User: One leucine in this site offers a binder both its greasy side chain and its backbone. It belongs to the target, a chemotaxis phosphatase CheX-like domain-containing protein from a Planctomycetaceae bacterium.

Target: MTATIQMPAQADVVELINDLLGLDTQAKPAQAAEICSIAEYVDGDGAAVGYMACDLASGCRLGAALTQVPAGRVDEAIKEKAIPDMLAENLGEIFNICVNLVTPEDGTRVVLGRTAHGASSPHYAELKERLDAATKVDIGMEVARYGHCTLIIAG

Starting nanobody: QVQLVETGGGSVQAGDSLTLSCAASERTANFPIMGWYRQVPGKEREPVAALVGRGGIANYADSVEGRFTISRDNAKNTMYLRMSSLKPEDTAVYYCAARWFSDGGDINEYWGQGTQVTVSS

In silico complex, binder last:
């Protein structure tokens, strides 16, 4: 299993998210939920080496927390069962920053590849299948003002 | 070390327009987030507008959407806030801010010194 992403510890994920968001973020047990958003990580040749994913609520909360969109608007997005484009773009930047958590110490190059948001979006079915086949860790956290978030990291 | 410098504040009348500038010491295209915040004395700083990621996707507070436009010129490493249809309620110190990696690899938040905007009725 060479050229795979590094699987970070929960504490490292929580610390990065805490610092990125500028909000108190605490480690919590992960909560299982239906996957909404999936990001692919690729090596220097463009080959998939890992994935990050989250459920709808987690994605909306993280995306909103990034620019401090009011939590009530997050609640509406969750109720409508769709991540708005603006929150999806914010979540994509979180996935991009998270490359720093998963890049192996041996210097293997890892970058963000494709992302998919929602089951009907391009690439979702392919990325979901690859995510399901990979070895996964679930990282739970509580983000102040926004609530519980779980990130799934797979490689 | 990131340095941010605001210019363009001043006193204007309700209905006027004003453009704020924020010059950055680092390449603005590389900031994960950069944007504008404002603070009225005695209140917490509040977000006004932000650009997210390399694509620069704009986010606006509800109170300014449709009146303010955030943009950046990456060739000049400068971010702008064009404020139109100004109201007395827009009176505040305006700060530019960005998040970027420190020398130790952590993400830090960097702030300018602030520029006063005063809108008279």
């Amino acid at each position: 299993m060479t050229a795979t992403i590094q699987m970070p510890a929960q504490a490292d994920v929580v610390e990065l998210i805490n610092d990125l968001l500028g909000l108190d973020t605490q480690a919590k047990p992960a909560q299982a939920a239906e996957i909404c958003s999936i990001a692919e990580y690729v090596d220097g040749d463009g080959a998939a080496v890992g994935y990050m994913a989250c459920d709808l609520a987690s994605g909306c909360r993280l995306g909103a927390a990034l620019t401090q969109v009011p939590a009530g608007r997050v609640d509406e997005a969750i109720k409508e069962k769709a991540i708005p484009d603006m929150l999806a773009e914010n979540l994509g930047e979180i996935f991009n920053i998270c490359v720093n958590l998963v890049t192996p110490e041996d210097g293997t190059r890892v970058v963000l590849g494709r992302t998919a948001h929602g089951a009907s979006s391009p690439h979702y079915a392919e990325l979901k299948e690859r995510l399901d086949a990979a070895t996964k860790v679930d990282i739970g956290m509580e983000v102040a003002r926004y609530g519980h978030c779980t990130l799934i990291i797979a490689g | 070390q990131v340095q941010l410098v605001e210019t363009g504040g001043g006193s204007v009348q309700a209905g006027d327009s004003l453009t704020l500038s924020c010059a950055a010491s680092e390449r603005t295209a590389n900031f994960p987030i950069m944007g504008w915040y404002r603070q009225v004395p005695g209140k917490e700083r509040e977000p006004v507008a932000a650009l997210v990621g390399r694509g620069g996707i704009a986010n606006y507070a509800d109170s300014v959407e449709g009146r303010f436009t955030i943009s950046r010129d990456n060739a000049k490493n400068t971010m702008y806030l064009r404020m139109s249809s100004l109201k007395p309620e827009d009176t505040a110190v305006y700060y530019c801010a960005a998040r970027w990696f420190s020398d130790g690899g952590d993400i830090n938040e960097y702030w300018g010194q602030g520029t006063q905007v005063t809108v008279s009725s």

With each chain numbered sequentially, not by an antibody scheme, how do they meet?

Advisor: Every structure and outcome here is a computed prediction, unverified by measurement. That leucine is the target's Leu20, reached by the binder's Arg99 and Ile107 in CDR3. In CDR1, Pro32 rests against target Glu93 and Ile97. In CDR2, Asn59 hydrogen-bonds to target Thr67 and Asn90.

User: Which way do the binder swaps Pro32Lys, Ile33Trp and Arg99Tyr shift affinity?

Advisor: Sharply downward, by prediction. Ile33 originally leans on target Leu66, and Arg99 hydrogen-bonds to the backbone of target Leu20 and Leu66. The variant has no reliable placement, so its contacts are unknown, though bulky rings may fit poorly here.

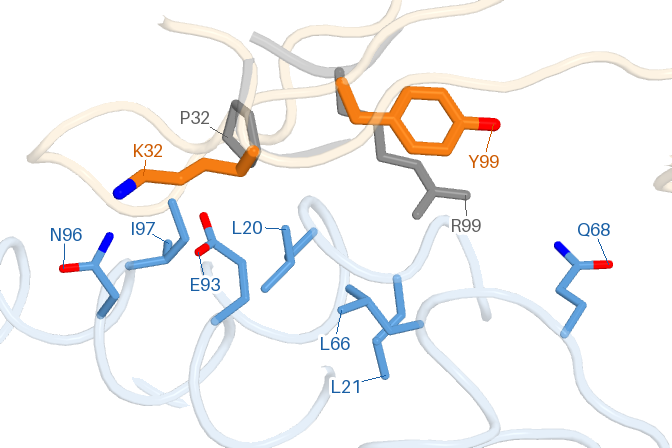
Arg99Tyr and Pro32Lys are overlaid on the earlier pose near target Leu20, Leu66 and Glu93, with old side chains gray, new ones orange and target residues blue. Here and below, any dashes link polar atoms that lie close in one sampled model; only those that persist from model to model count as bonds in the text.

User: Is the Ala50Gly, Asn59Tyr and Arg99Leu variant worse at binding than the start?

Advisor: Yes, it is predicted to be far worse, with no dependable docking. Ala50 only grazes target Thr67, so losing the hydrogen-bonding side chains of Asn59 and Arg99 seems the likelier cause.

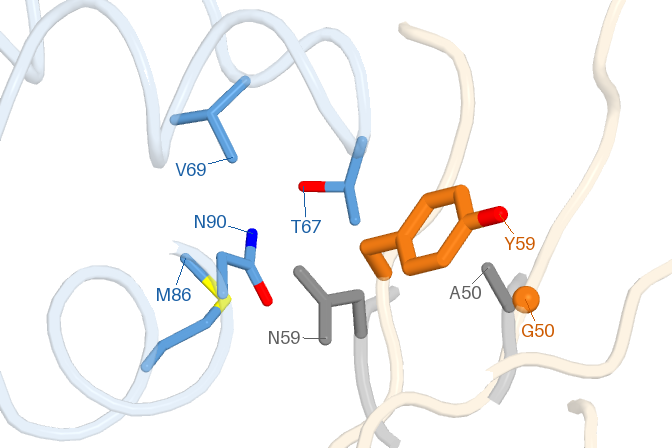
Asn59Tyr and Ala50Gly appear beside target Thr67, Met86 and Asn90.

User: After Pro32Asn, Ile33Trp and Ile107Lys, how well does it bind?

Advisor: Probably far less well, and no clear binding mode emerges. Ile107 lies against target Leu16, Asp19 and Leu20, a largely greasy patch that may resist lysine, but the CDR1 swaps could also be responsible.

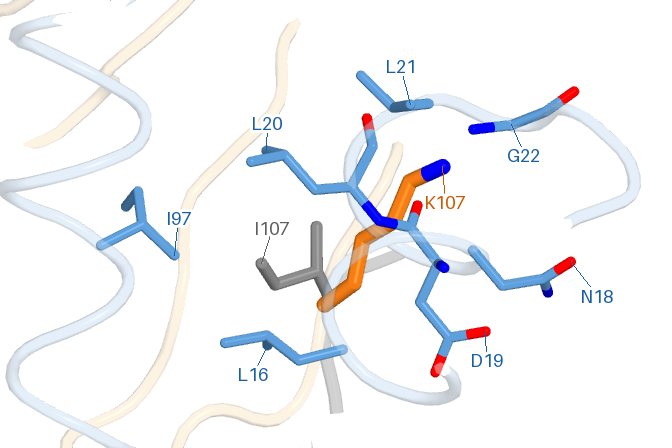
Ile107Lys is overlaid on the earlier pose near target Leu16, Asp19 and Leu20.

User: Would Ile57Thr, Arg99Lys and Asp103Ser make binding worse or better?

Advisor: Better, in the prediction, making this the best design so far. Thr57 keeps isoleucine's contact with target Glu89. Lys99 still bonds to the backbone of target Leu20, though not Leu66. Position 103 has no stable contact either way, but shedding its negative charge may suit this acidic site. No single swap can be credited.

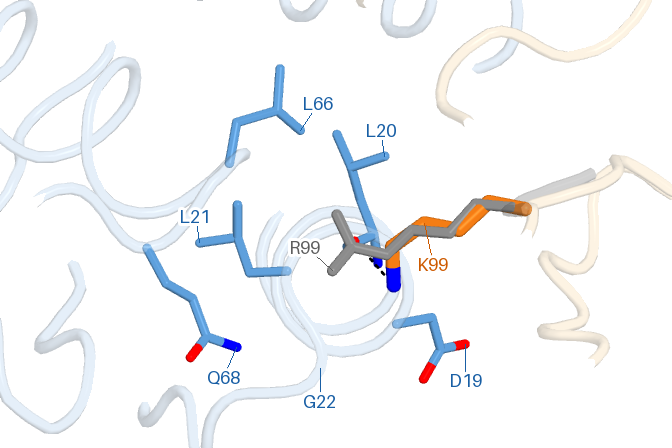
Arg99Lys is shown with target Leu20, Leu21 and Leu66.

User: Is it correct that adding Pro32Glu, Asn59Thr, Phe101Val and Ile107Thr outperforms that design?

Advisor: No, it is predicted to underperform badly, with no trustworthy placement. Pro32 and Phe101 both touch target Ile97 beforehand, and the other swaps alter the binder's contacts around target Thr67 and Leu20, so blame is hard to assign.

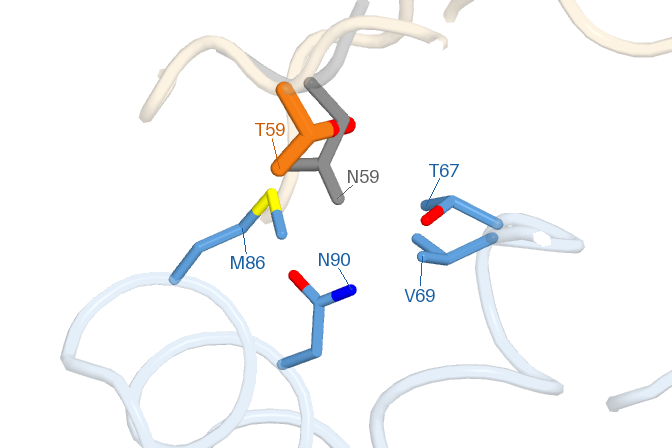
Asn59Thr is shown with target Thr67, Met86 and Asn90.

User: Does Phe101Val alone improve binding, or is it a liability?

Advisor: It improves predicted binding and is kept. Both side chains meet target Ile97 from CDR3, so the contacts don't explain the gain. The previous variant shows how a swap that helps alone can hide in a losing group.

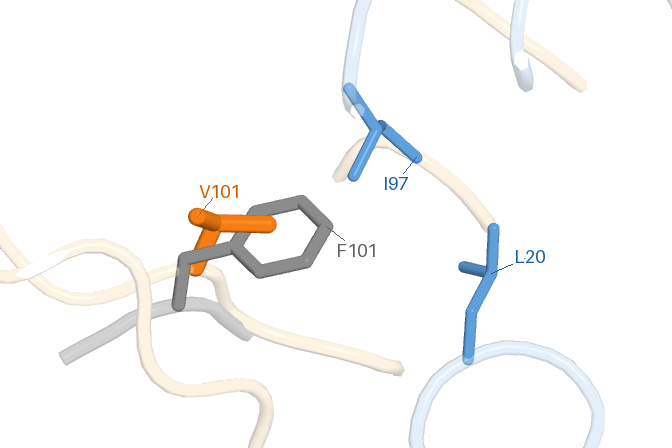
Phe101Val appears near target Leu20 and Ile97.

User: Where does affinity go with Ala29Ser, Pro32Phe and Ile33Leu in CDR1?

Advisor: Likely upward, and all three carry forward. Phe32 keeps proline's contacts with target Glu93 and Ile97 and also reaches Leu20, plausibly covering more hydrophobic surface. Leu33 only brushes target Leu66 and Thr67, and position 29 stays off the interface.

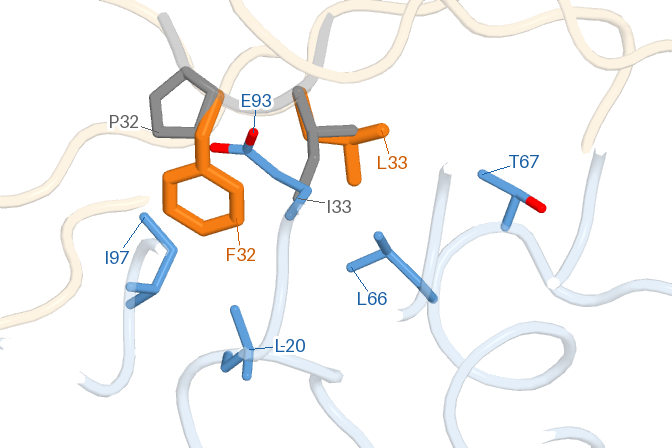
Pro32Phe and Ile33Leu are shown with target Leu20, Leu66, Glu93 and Ile97.

User: Is the Phe32Thr, Val52Phe and Asn59Trp variant worse than the best design so far?

Advisor: Yes, far worse by prediction, and it finds no convincing position. Val52 and Asn59 both meet target Asn90, where large rings may crowd each other. Threonine also gives up Phe32's broad surface.

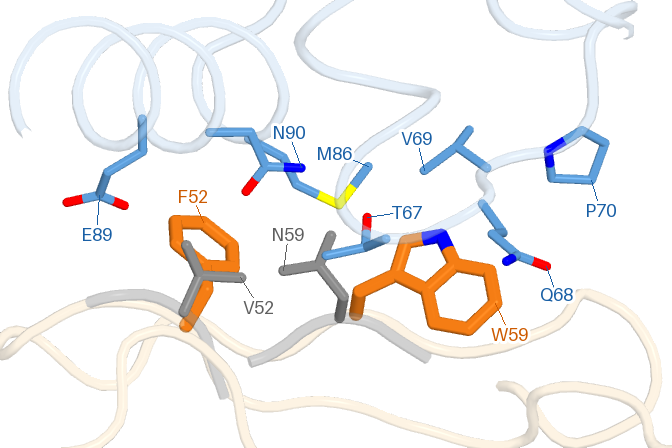
Asn59Trp and Val52Phe appear near target Thr67, Met86 and Asn90.

User: How well does it bind after Phe32Val, Arg54Tyr, Thr57Arg and Asn59Met?

Advisor: Probably less well. Arg57 trades threonine's hydrogen bond to target Glu89 for a salt bridge and also bonds to Asn90, while Tyr54 adds little contact. But Met59 loses asparagine's hydrogen bonds, and Val32 retains only target Ile97. The losses seem to outweigh the new bridge.

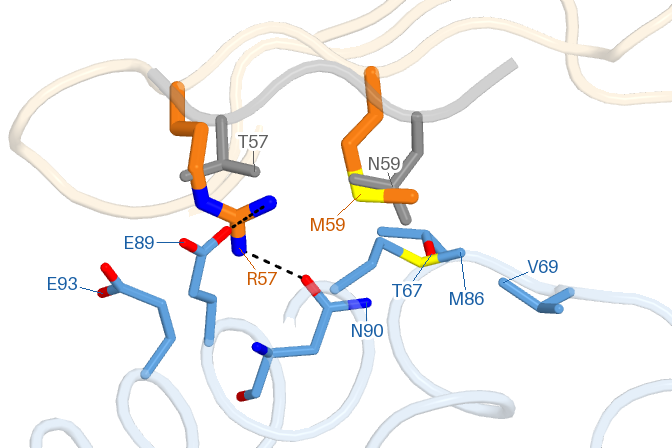
Asn59Met and Thr57Arg are shown with target Thr67, Glu89 and Asn90.

User: Would Gly53Asp, Val101Asn, Gly105Asp and Ile107Leu help or hurt?

Advisor: They are expected to hurt greatly. Asn101 scarcely reaches target Ile97, which valine rests on, and Leu107 exchanges target Leu16 for Ile97. The aspartates, like the glycines before them, make little contact, and their charge may be unwelcome near an acidic surface.

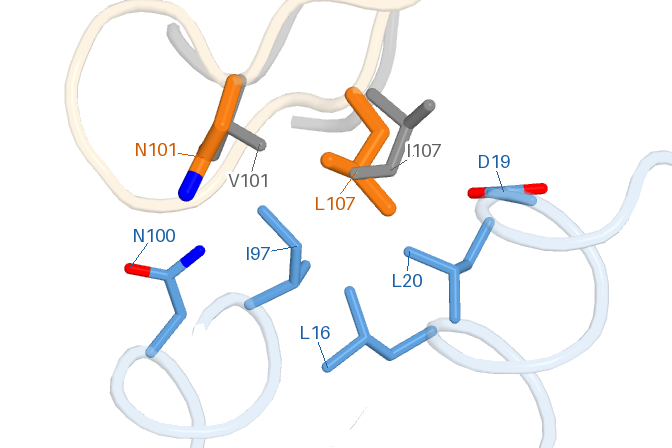
Ile107Leu and Val101Asn appear with target Leu16, Leu20 and Ile97.

User: Is it fair to say that Phe32Arg, Thr57Ala and Gly105Ser beat the best design so far?

Advisor: No, modelled binding is weaker. Arg32 gains a salt bridge to target Glu93 but loses Leu20, and Ala57 cannot hydrogen-bond to target Glu89. Position 105 remains marginal. Again, a new salt bridge appears not to repay the lost contacts.

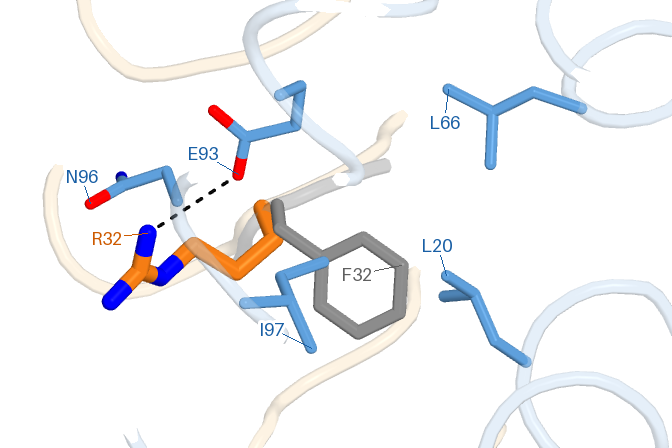
Phe32Arg is shown with target Leu20, Glu93 and Ile97.

User: Is Val101Phe an improvement or a liability?

Advisor: A predicted liability. The ring touches target Asn100 as well as Ile97, yet valine wins, as it does in the opposite swap. More contact need not mean a better fit.

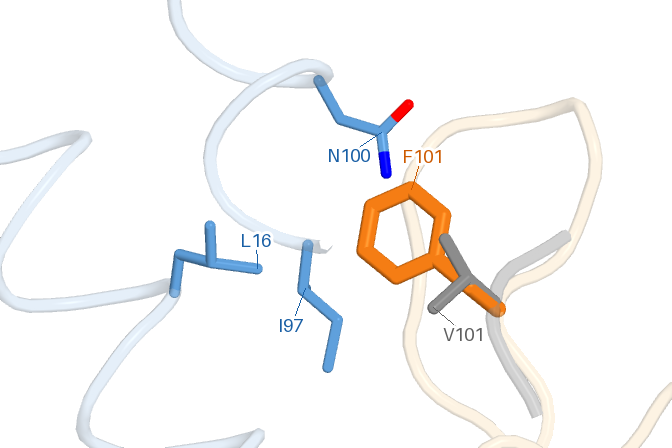
Val101Phe appears near target Ile97 and Asn100.

User: In which direction do Ala58Pro, Gly104Ser, Asp106Lys and Asn108Tyr move affinity?

Advisor: It likely rises, and this becomes the best design so far. None of these positions holds a lasting target contact before or after, so explanations are tentative. Proline may stiffen CDR2, and replacing an acid with lysine in CDR3 may complement the site's negative charge.

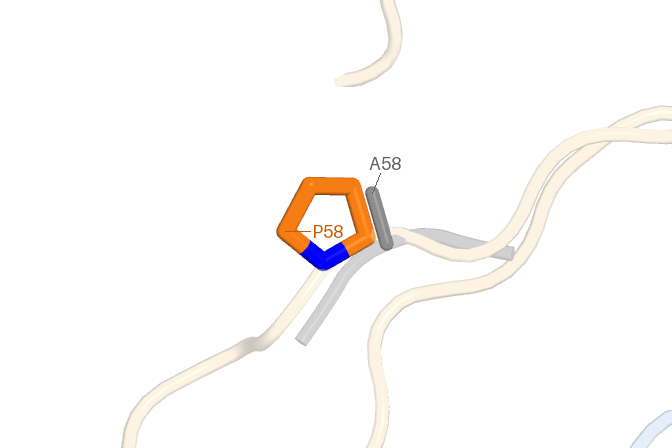
Ala58Pro is shown with no target residue close enough to draw.

User: Does the Val52Glu, Gly53Tyr and Val101Leu variant bind worse than that?

Advisor: Yes, much worse in the prediction. Where Val52 nestles against target Asn90 and Glu93, Glu52 puts negative charge beside target Glu89 and Glu93, suggesting repulsion. Tyr53 finds no stable partner, and Leu101's closer contact with target Ile97 doesn't rescue the variant.

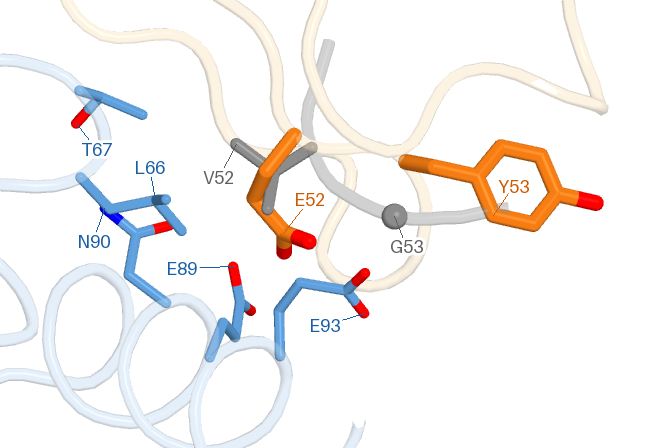
Val52Glu and Gly53Tyr appear with target Glu89, Asn90 and Glu93.

User: After Leu33Glu, Thr57Asn, Ser102Arg and Ile107Leu, how does binding fare?

Advisor: Probably far worse, with a placement too uncertain to read. The swaps put charges where the binder skims target Leu66 and Asn100, and alter residues that hold target Glu89 and Leu16. Any could contribute.

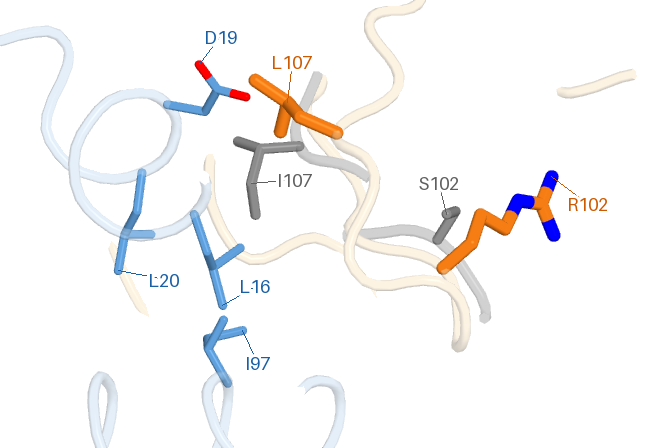
Ile107Leu and Ser102Arg are shown with target Leu16, Leu20 and Ile97.

User: Would Asn59Thr, Val101Asp and Ile107His make it better or worse?

Advisor: Far worse, as computed. Thr59 still touches target Met86 but loses the hydrogen bonds to Thr67 and Asn90, perhaps because it is too short. Asp101 loses valine's light contact, while His107 keeps isoleucine's neighbors but is more polar.

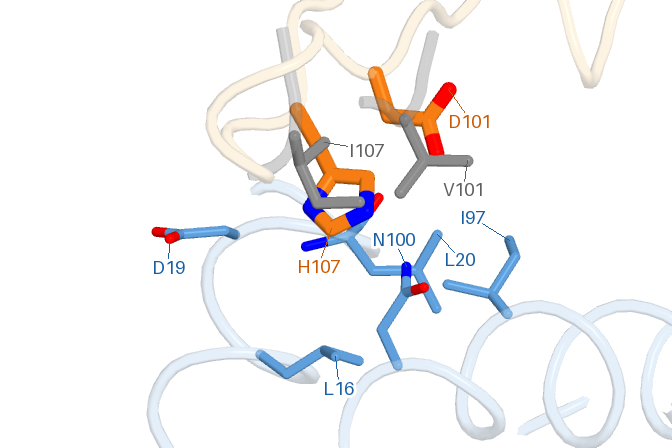
Ile107His and Val101Asp appear near target Leu16, Asp19, Leu20 and Ile97.

User: Which design is best overall?

Advisor: The one carrying Ala29Ser, Pro32Phe, Ile33Leu, Ile57Thr, Ala58Pro, Arg99Lys, Phe101Val, Asp103Ser, Gly104Ser, Asp106Lys and Asn108Tyr. It is predicted to bind far better than the start, with a confidently modelled interface.

Final design: QVQLVETGGGSVQAGDSLTLSCAASERTSNFFLMGWYRQVPGKEREPVAALVGRGGTPNYADSVEGRFTISRDNAKNTMYLRMSSLKPEDTAVYYCAAKWVSSSGKIYEYWGQGTQVTVSS

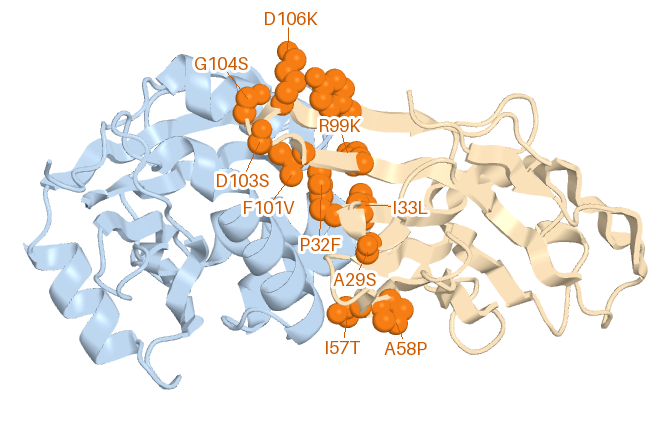
The final complex shows the target in pale blue and the binder in pale orange, with side chains changed from the start as orange spheres.

User: What does this target want from a binder?

Advisor: The predictions favor hydrophobic side chains against its helices: Phe32 on target Glu93 and Ile97, compact Val52 on target Asn90 and Glu93, and Ile107 on target Leu16, Asp19 and Leu20. At binder position 101 they prefer valine to phenylalanine, the only comparison made in isolation.

They also favor well-placed polar groups: Asn59 bonding to target Thr67 and Asn90, Thr57 to target Glu89, and Lys99 to the backbone of target Leu20 and Leu21. In the framework, Asp62 forms a salt bridge with target Arg73 and Pro47 touches target Gln68, though neither is varied.

They disfavor added acids, notably at binder position 52, and every variant replacing Asn59, Ile107 or Phe32 loses, even when it gains a salt bridge. Those warnings come from grouped swaps, so they are less certain for any one position.